Researcher: The target is an enolase from Gammaproteobacteria, possibly just one domain of it, with this sequence: MGKKLHSSILPFWEKALNGHSNVKSWKKLDDREDYIYKIERHKGPDVIVLASDEYQYGLSSYYSRNELISKGAIIYMARPESNYSLDVSDAAKEEGVSIGVLKEVLGALNLDKHWLWDSKDRKERRKREEKN

The starting design is a 72-residue minibinder: QSKEERREEFEEMFDYFFERFDDLVRRNGGDSERAMRRFYEWLETFFEYIDFEDFREDFLEELERRYRRRHH

In silico complex, binder last:
Amino acid sequence: MGKKLHSSILPFWEKALNGHSNVKSWKKLDDREDYIYKIERHKGPDVIVLASDEYQYGLSSYYSRNELISKGAIIYMARPESNYSLDVSDAAKEEGVSIGVLKEVLGALNLDKHWLWDSKDRKERRKREEKN
Amino acid sequence: QSKEERREEFEEMFDYFFERFDDLVRRNGGDSERAMRRFYEWLETFFEYIDFEDFREDFLEELERRYRRRHH
């Protein structure tokens, strides 16, 4: 969908998974143009994570996403410069899918029903956007 | 993996992410301080989950140094 990720982004993400206390094992699904990981956890069900290569993740991308990204999945904004709107985050939440930047995704991997959780930063963002 | 090898690997990522700084500034409405805080938060997350805590102070100092040069 977007441009190819820099060669360092996925290896760093994979190192973070290796260091995550609730990640038991993981594998990257091979022979794909997308970057989908299946993650086995010590606590909670397996999680499918899409490492999105998009710069701006919106509703069009969400509603055309791979079918593997269903209830319980996470969409990870893999580029440090990437962002998502609260609208797409809310749409995904209604279907049991989380969207987040690195910090949010790593936090979500500790939670069973991670889509119900808002990070501190997202809560503050919601308050700001309500006043507009 | 030796400590030196871990440092070199992290330096490549640090250089790449700092170079993406302009993209972060553009996406945050030209607010370079906000963009730098997001870059710092990204790095702090890796320090927590990847065994790079030994290098934290060195890279935070380097970040400050590069930020000053960029804004002079």

What does the site look like?

Modeller: The target's helices supply nonpolar side chains, including Ile9, Phe12, Ala16, Leu102 and Leu106, alongside the positively charged Lys15 and Lys103. Its loops add His6, His20, Tyr55, Gln56 and the stretch from Ala78 to Asn83, which contains Pro80 and Glu81. All the structures and binding outcomes here come from computation, and none is a measurement. The starting design, our first parent sequence, has no reliably predicted position on the target.

Researcher: What happens with Y16E, in the binder's first helix?

Modeller: That variant is less likely to bind, by the model. The substitution trades a large aromatic ring for a negative charge, but neither version is placed with confidence, so no particular contact explains the result.

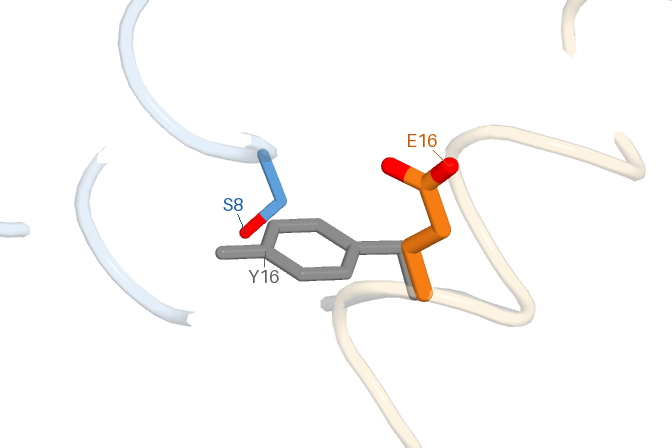
Y16E near target Ser8, with the parent laid onto the variant's pose, the old side chain in gray, the new one in orange and target residues in blue. Dashes in these pictures mark polar contacts in a single prediction; a bond that most other predictions lack is treated as absent in the text.

Researcher: And I50V, in the loop after the second helix?

Modeller: Predicted binding is essentially unchanged, and the parent sequence stays. Valine keeps isoleucine's branched, nonpolar character with one carbon fewer. Both poses are uncertain, so this says little about what the position needs.

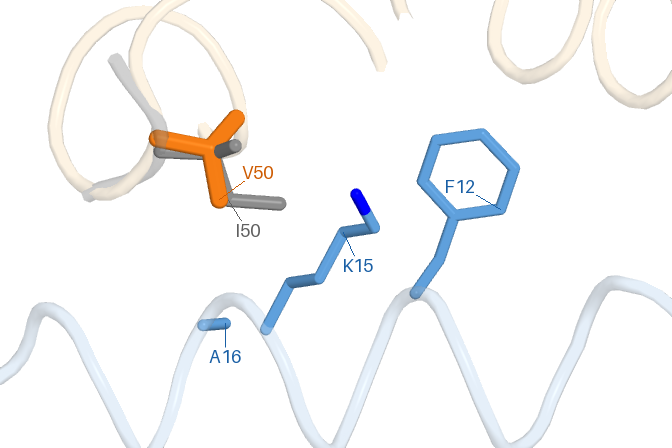
I50V with target Phe12, Lys15 and Ala16.

Researcher: What about Y16Q?

Modeller: It is expected to be a weaker binder, again with no dependable pose before or after. Glutamine resembles glutamate without the charge, so the common factor may be the loss of the tyrosine ring.

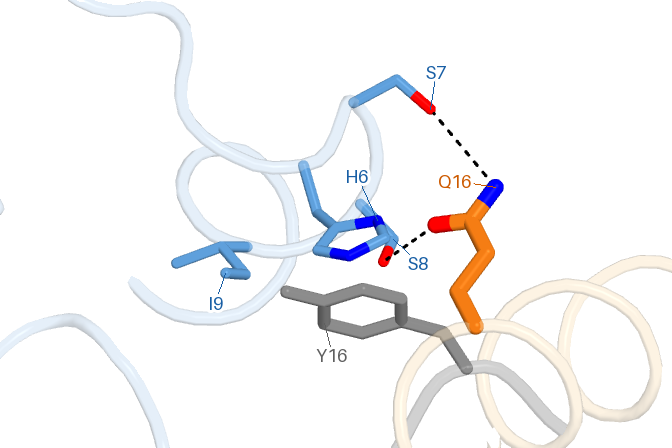
Y16Q with target His6, Ser7, Ser8 and Ile9.

Researcher: How does L24F fare, further along the first helix?

Modeller: The substitution is computed to be unfavorable. Phenylalanine is bulkier and more rigid than leucine and might be harder to accommodate, but with both placements unresolved, that is a guess.

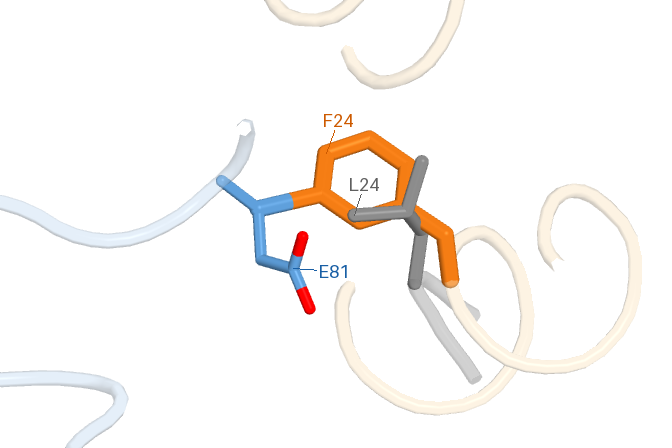
L24F near target Glu81, with the parent laid onto the variant's pose.

Researcher: And next door, D23N?

Modeller: It is predicted to diminish binding. Asparagine removes the negative charge while keeping roughly the same shape. There is still no trustworthy interface to explain the drop, and the starting design remains the parent sequence.

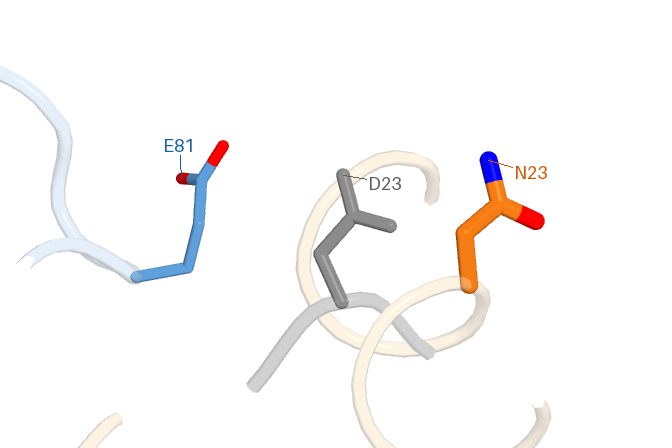
D23N with target Glu81.

Researcher: Suppose F17M, D23Y and L24V go into the first helix together.

Modeller: That variant is more likely to bind, by the model, and becomes the parent sequence. A defined pose now emerges. The binder's Met17 rests against target Pro80, its Val24 grazes target Glu81, and its Tyr23 makes no consistent contact. A flexible, nonpolar methionine plausibly suits the proline ring, but the substitutions arrive together, so none can take the credit alone.

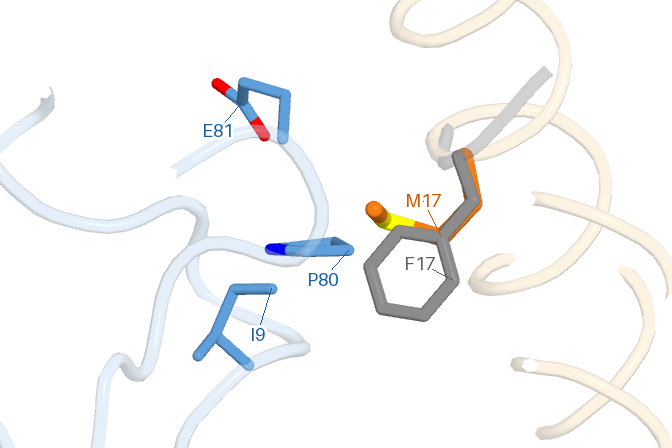
F17M with target Ile9, Pro80 and Glu81.

Researcher: Moving to the second helix, what does Y49N do?

Modeller: It is expected to make a weaker binder, so Tyr49 stays. In the parent sequence, that ring lies against the target's Ala16, His20 and Leu106. With asparagine, the pose becomes uncertain. A short, polar side chain probably cannot cover the same largely nonpolar surface.

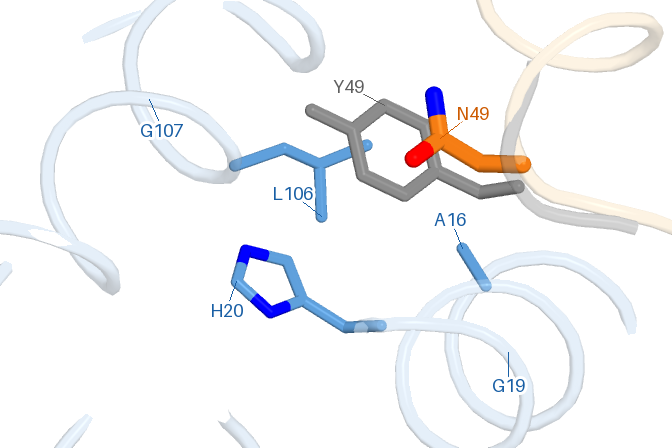
Y49N with target Ala16, Gly19, His20, Leu106 and Gly107.

Researcher: What about F46K, one helical turn earlier?

Modeller: That is computed to be highly unfavorable and is dropped. The binder's Phe46 nestles among target Phe12, Ala16 and Leu102, whereas the lysine variant has no reliable placement. Burying a charge there would mean stripping away its water with no opposite charge to compensate, which likely explains the result.

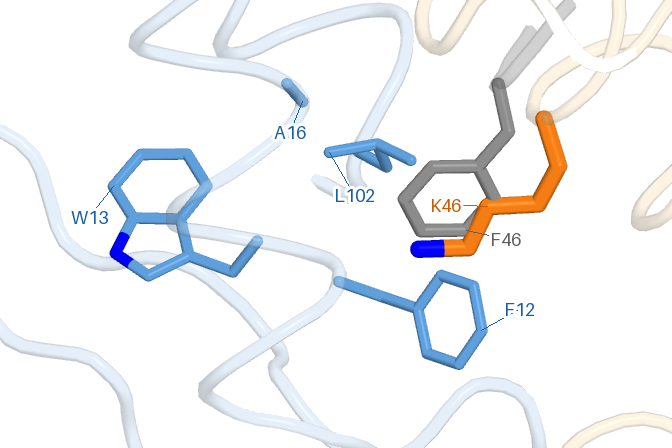
F46K with target Phe12, Trp13, Ala16 and Leu102.

Researcher: And W42Y, on the same helix?

Modeller: It is predicted to boost binding greatly, giving a new parent sequence. Tyrosine touches target Pro80 and Leu102, just as tryptophan does, so the partners at this position don't explain the gain. The differences lie in the binder's first helix: Tyr16 now reaches target Pro80 and Arg20 reaches target Glu81, while Met13 loses touch with target Ile9. The smaller ring may let the binder settle more snugly against the target's loop.

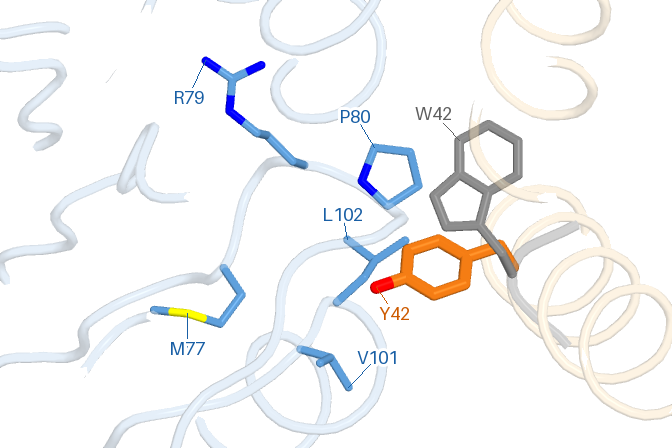
W42Y with target Met77, Arg79, Pro80, Val101 and Leu102.

Researcher: What comes of T45D, also in the second helix?

Modeller: The variant is much less likely to bind, by the model, and Thr45 is kept. That threonine sits against target Leu102 and Lys103, and with aspartate the pose is no longer dependable. A negative charge might seem a good match for the lysine, but it would also lie beside the leucine. Threonine's methyl group probably suits that surface better, and aspartate tends to destabilize helices as well.

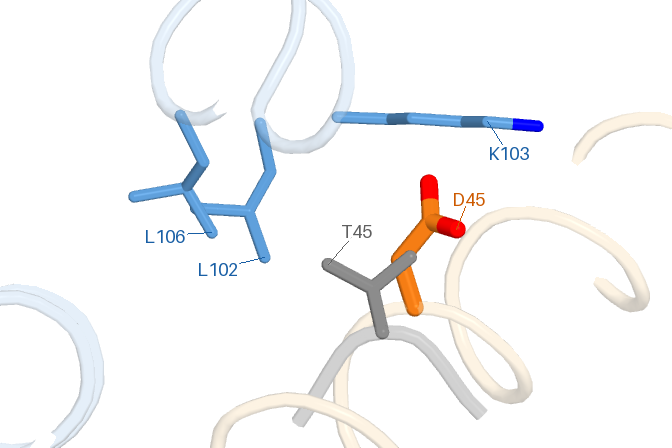
T45D with target Leu102, Lys103 and Leu106.

Researcher: How about F10Y, early in the first helix?

Modeller: A weaker binder is expected, so the parent sequence stands. The binder's Phe10 leans on target Phe12. Tyrosine keeps that contact and also touches target Lys15, so the contacts don't account for the decline. Perhaps the added hydroxyl is partly buried without a good partner.

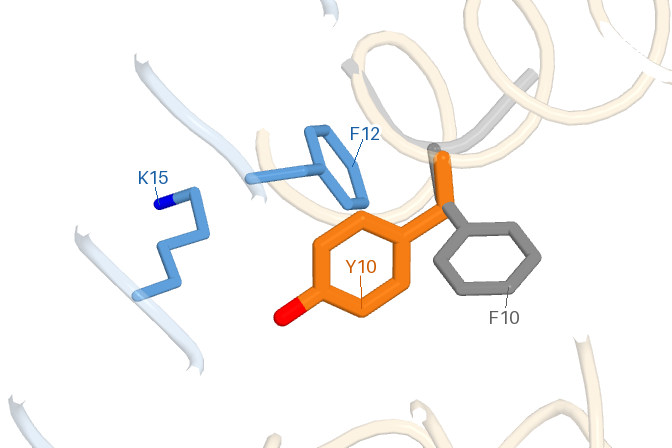
F10Y with target Phe12 and Lys15.

Researcher: And R20L, on that same helix?

Modeller: It is predicted to diminish binding sharply and is not carried forward. The binder's Arg20 lies along target Pro80 and Glu81 and forms a salt bridge with the glutamate. The leucine variant cannot be placed confidently. Leucine offers nonpolar surface but lacks arginine's reach and positive charge, which suggests that the charge pairing helps hold this helix in position.

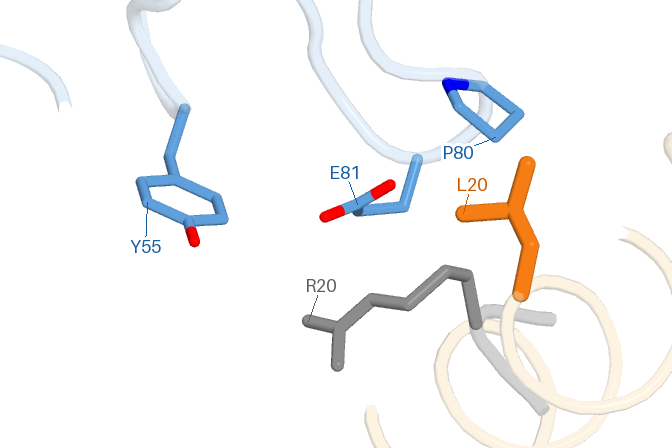
R20L with target Tyr55, Pro80 and Glu81, with the variant laid onto the parent's pose.

Researcher: What does R34Y do, near the start of the second helix?

Modeller: That variant is expected to be a much stronger binder and takes over as the parent sequence. The binder's Arg34 has no lasting contact with the target, whereas Tyr34 hydrogen bonds to target Asn83. The first helix adjusts too: Tyr23 meets target Tyr55 and Glu81, and Arg27 meets target Gln56, though Phe21 leaves target Pro80. Tyrosine holds a hydrogen-bonding group at the end of a rigid ring, which may secure this end of the binder and help those other contacts form.

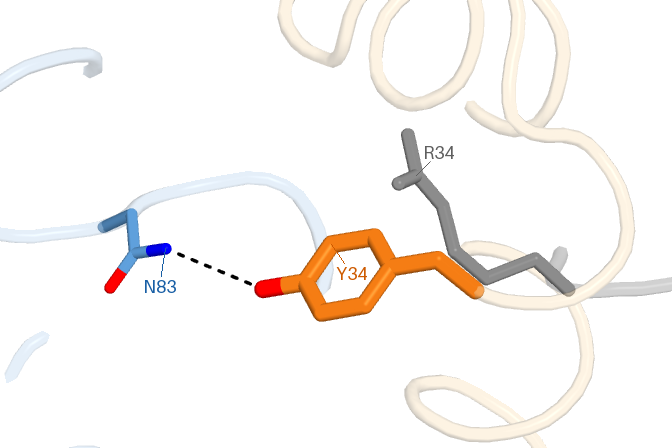
R34Y with target Asn83.

Researcher: Back in the binder's loop, what about I50G?

Modeller: The substitution is computed to be strongly unfavorable, so Ile50 remains. Isoleucine fits against target Phe12 and Lys15, while glycine only brushes the lysine. Elsewhere, the binder's Arg20 and Phe21 pick up target Pro80 and its Phe52 picks up target Lys15, but Tyr23 and Arg27 lose their contacts with target Tyr55, Glu81 and Gln56. Removing the side chain probably leaves a gap and loosens the loop, letting the binder shift. Valine's neutral result fits a need for some nonpolar bulk, although it comes from a design with an uncertain pose.

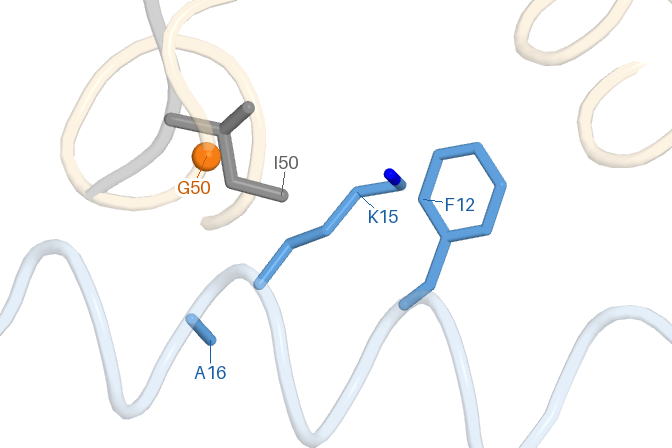
I50G with target Phe12, Lys15 and Ala16.

Researcher: What does F46K do in the current parent sequence?

Modeller: It makes the design far less likely to bind, by the model, and is set aside again. The binder's Phe46 still sits among target Phe12, Ala16 and Leu102, and lysine again leaves the pose undefined. The tyrosines at binder positions 34 and 42 apparently cannot offset a charge in this nonpolar patch.

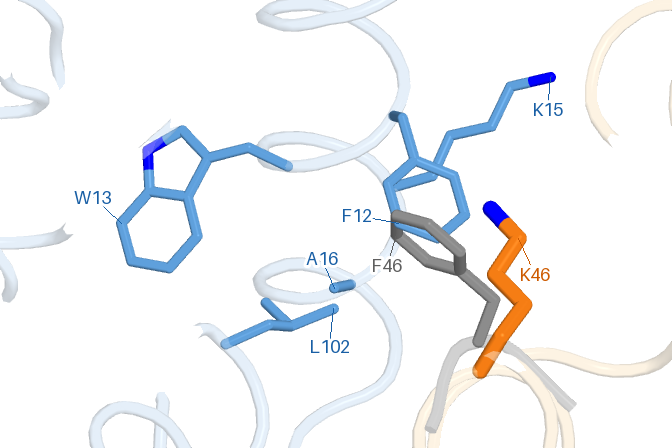
F46K with target Phe12, Trp13, Lys15, Ala16 and Leu102.

Researcher: And M13Y and Y16Q in the first helix, combined with F46L in the second?

Modeller: Together they are predicted to diminish binding severely, leaving the parent sequence unchanged. At binder position 13, tyrosine keeps methionine's contacts with target Ser8 and Phe12 and adds Ile9. The binder's Tyr16 touches target His6, Ile9 and Pro80 and hydrogen bonds to Glu81, but glutamine retains only His6, to which it now hydrogen bonds. Leucine at binder position 46 keeps target Phe12 and Leu102 but misses Ala16.

Beyond those positions, the binder's Tyr23 loses target Glu81, its Arg27 loses target Gln56, and its Arg20 comes close to the like-charged target Arg79. Giving up aromatic coverage at positions 16 and 46 is a plausible cause, and Y16Q alone is also computed to be unfavorable in the starting design, but this variant cannot apportion the blame.

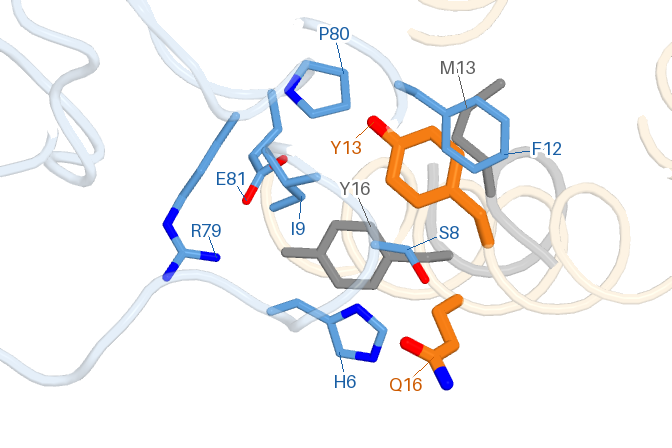
Y16Q and M13Y with target His6, Ser8, Ile9, Phe12, Arg79, Pro80 and Glu81.

Researcher: Which design comes out best overall?

Modeller: The one carrying F17M, D23Y, L24V, R34Y and W42Y. It has a confidently predicted interface and is expected to be a far stronger binder than the starting design. Its sequence is: QSKEERREEFEEMFDYMFERFDYVVRRNGGDSEYAMRRFYEYLETFFEYIDFEDFREDFLEELERRYRRRHH

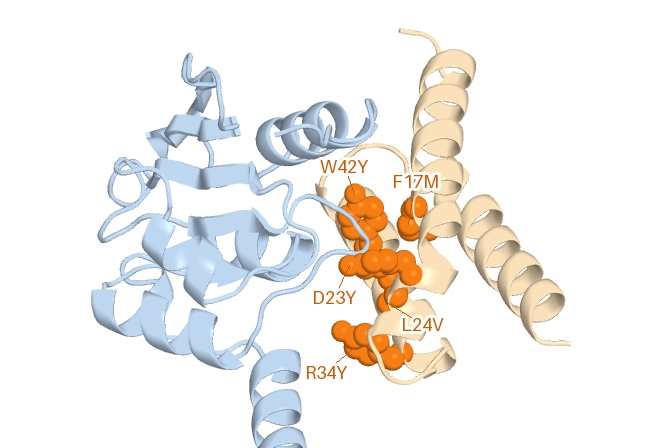
The whole final complex, with the target in pale blue, the binder in pale orange and side chains that differ from the start as orange spheres.

Researcher: So what does this target want from a binder?

Modeller: The predictions favor nonpolar coverage of the target's helices. The binder's Phe46 fills the patch formed by target Phe12, Ala16 and Leu102. Around it, the binder uses aromatic Phe10 and branched Ile50 against target Phe12, Tyr49 against target Leu106 and His20, and small, uncharged Thr45 against target Leu102. Tyrosine is preferred to tryptophan at binder position 42, between target Leu102 and Pro80.

Along the target's loop, they favor packing combined with specific polar partners. The binder's Tyr16 and Met17 cover target Pro80, its Tyr16 and positively charged Arg20 engage target Glu81, and its Tyr34 hydrogen bonds to target Asn83. The binder's Arg38 also hydrogen bonds to that loop's backbone, and its Glu9 and Glu41 pair with target Lys15 and Lys103, though no variant tests these three.

The predictions argue against lysine at binder position 46, aspartate at 45, smaller polar replacements for Tyr16 or Tyr49, leucine at 20, glycine at 50 and an added hydroxyl at 10. Overall, they favor keeping charge out of the nonpolar center and placing it where the target offers an accessible opposite charge.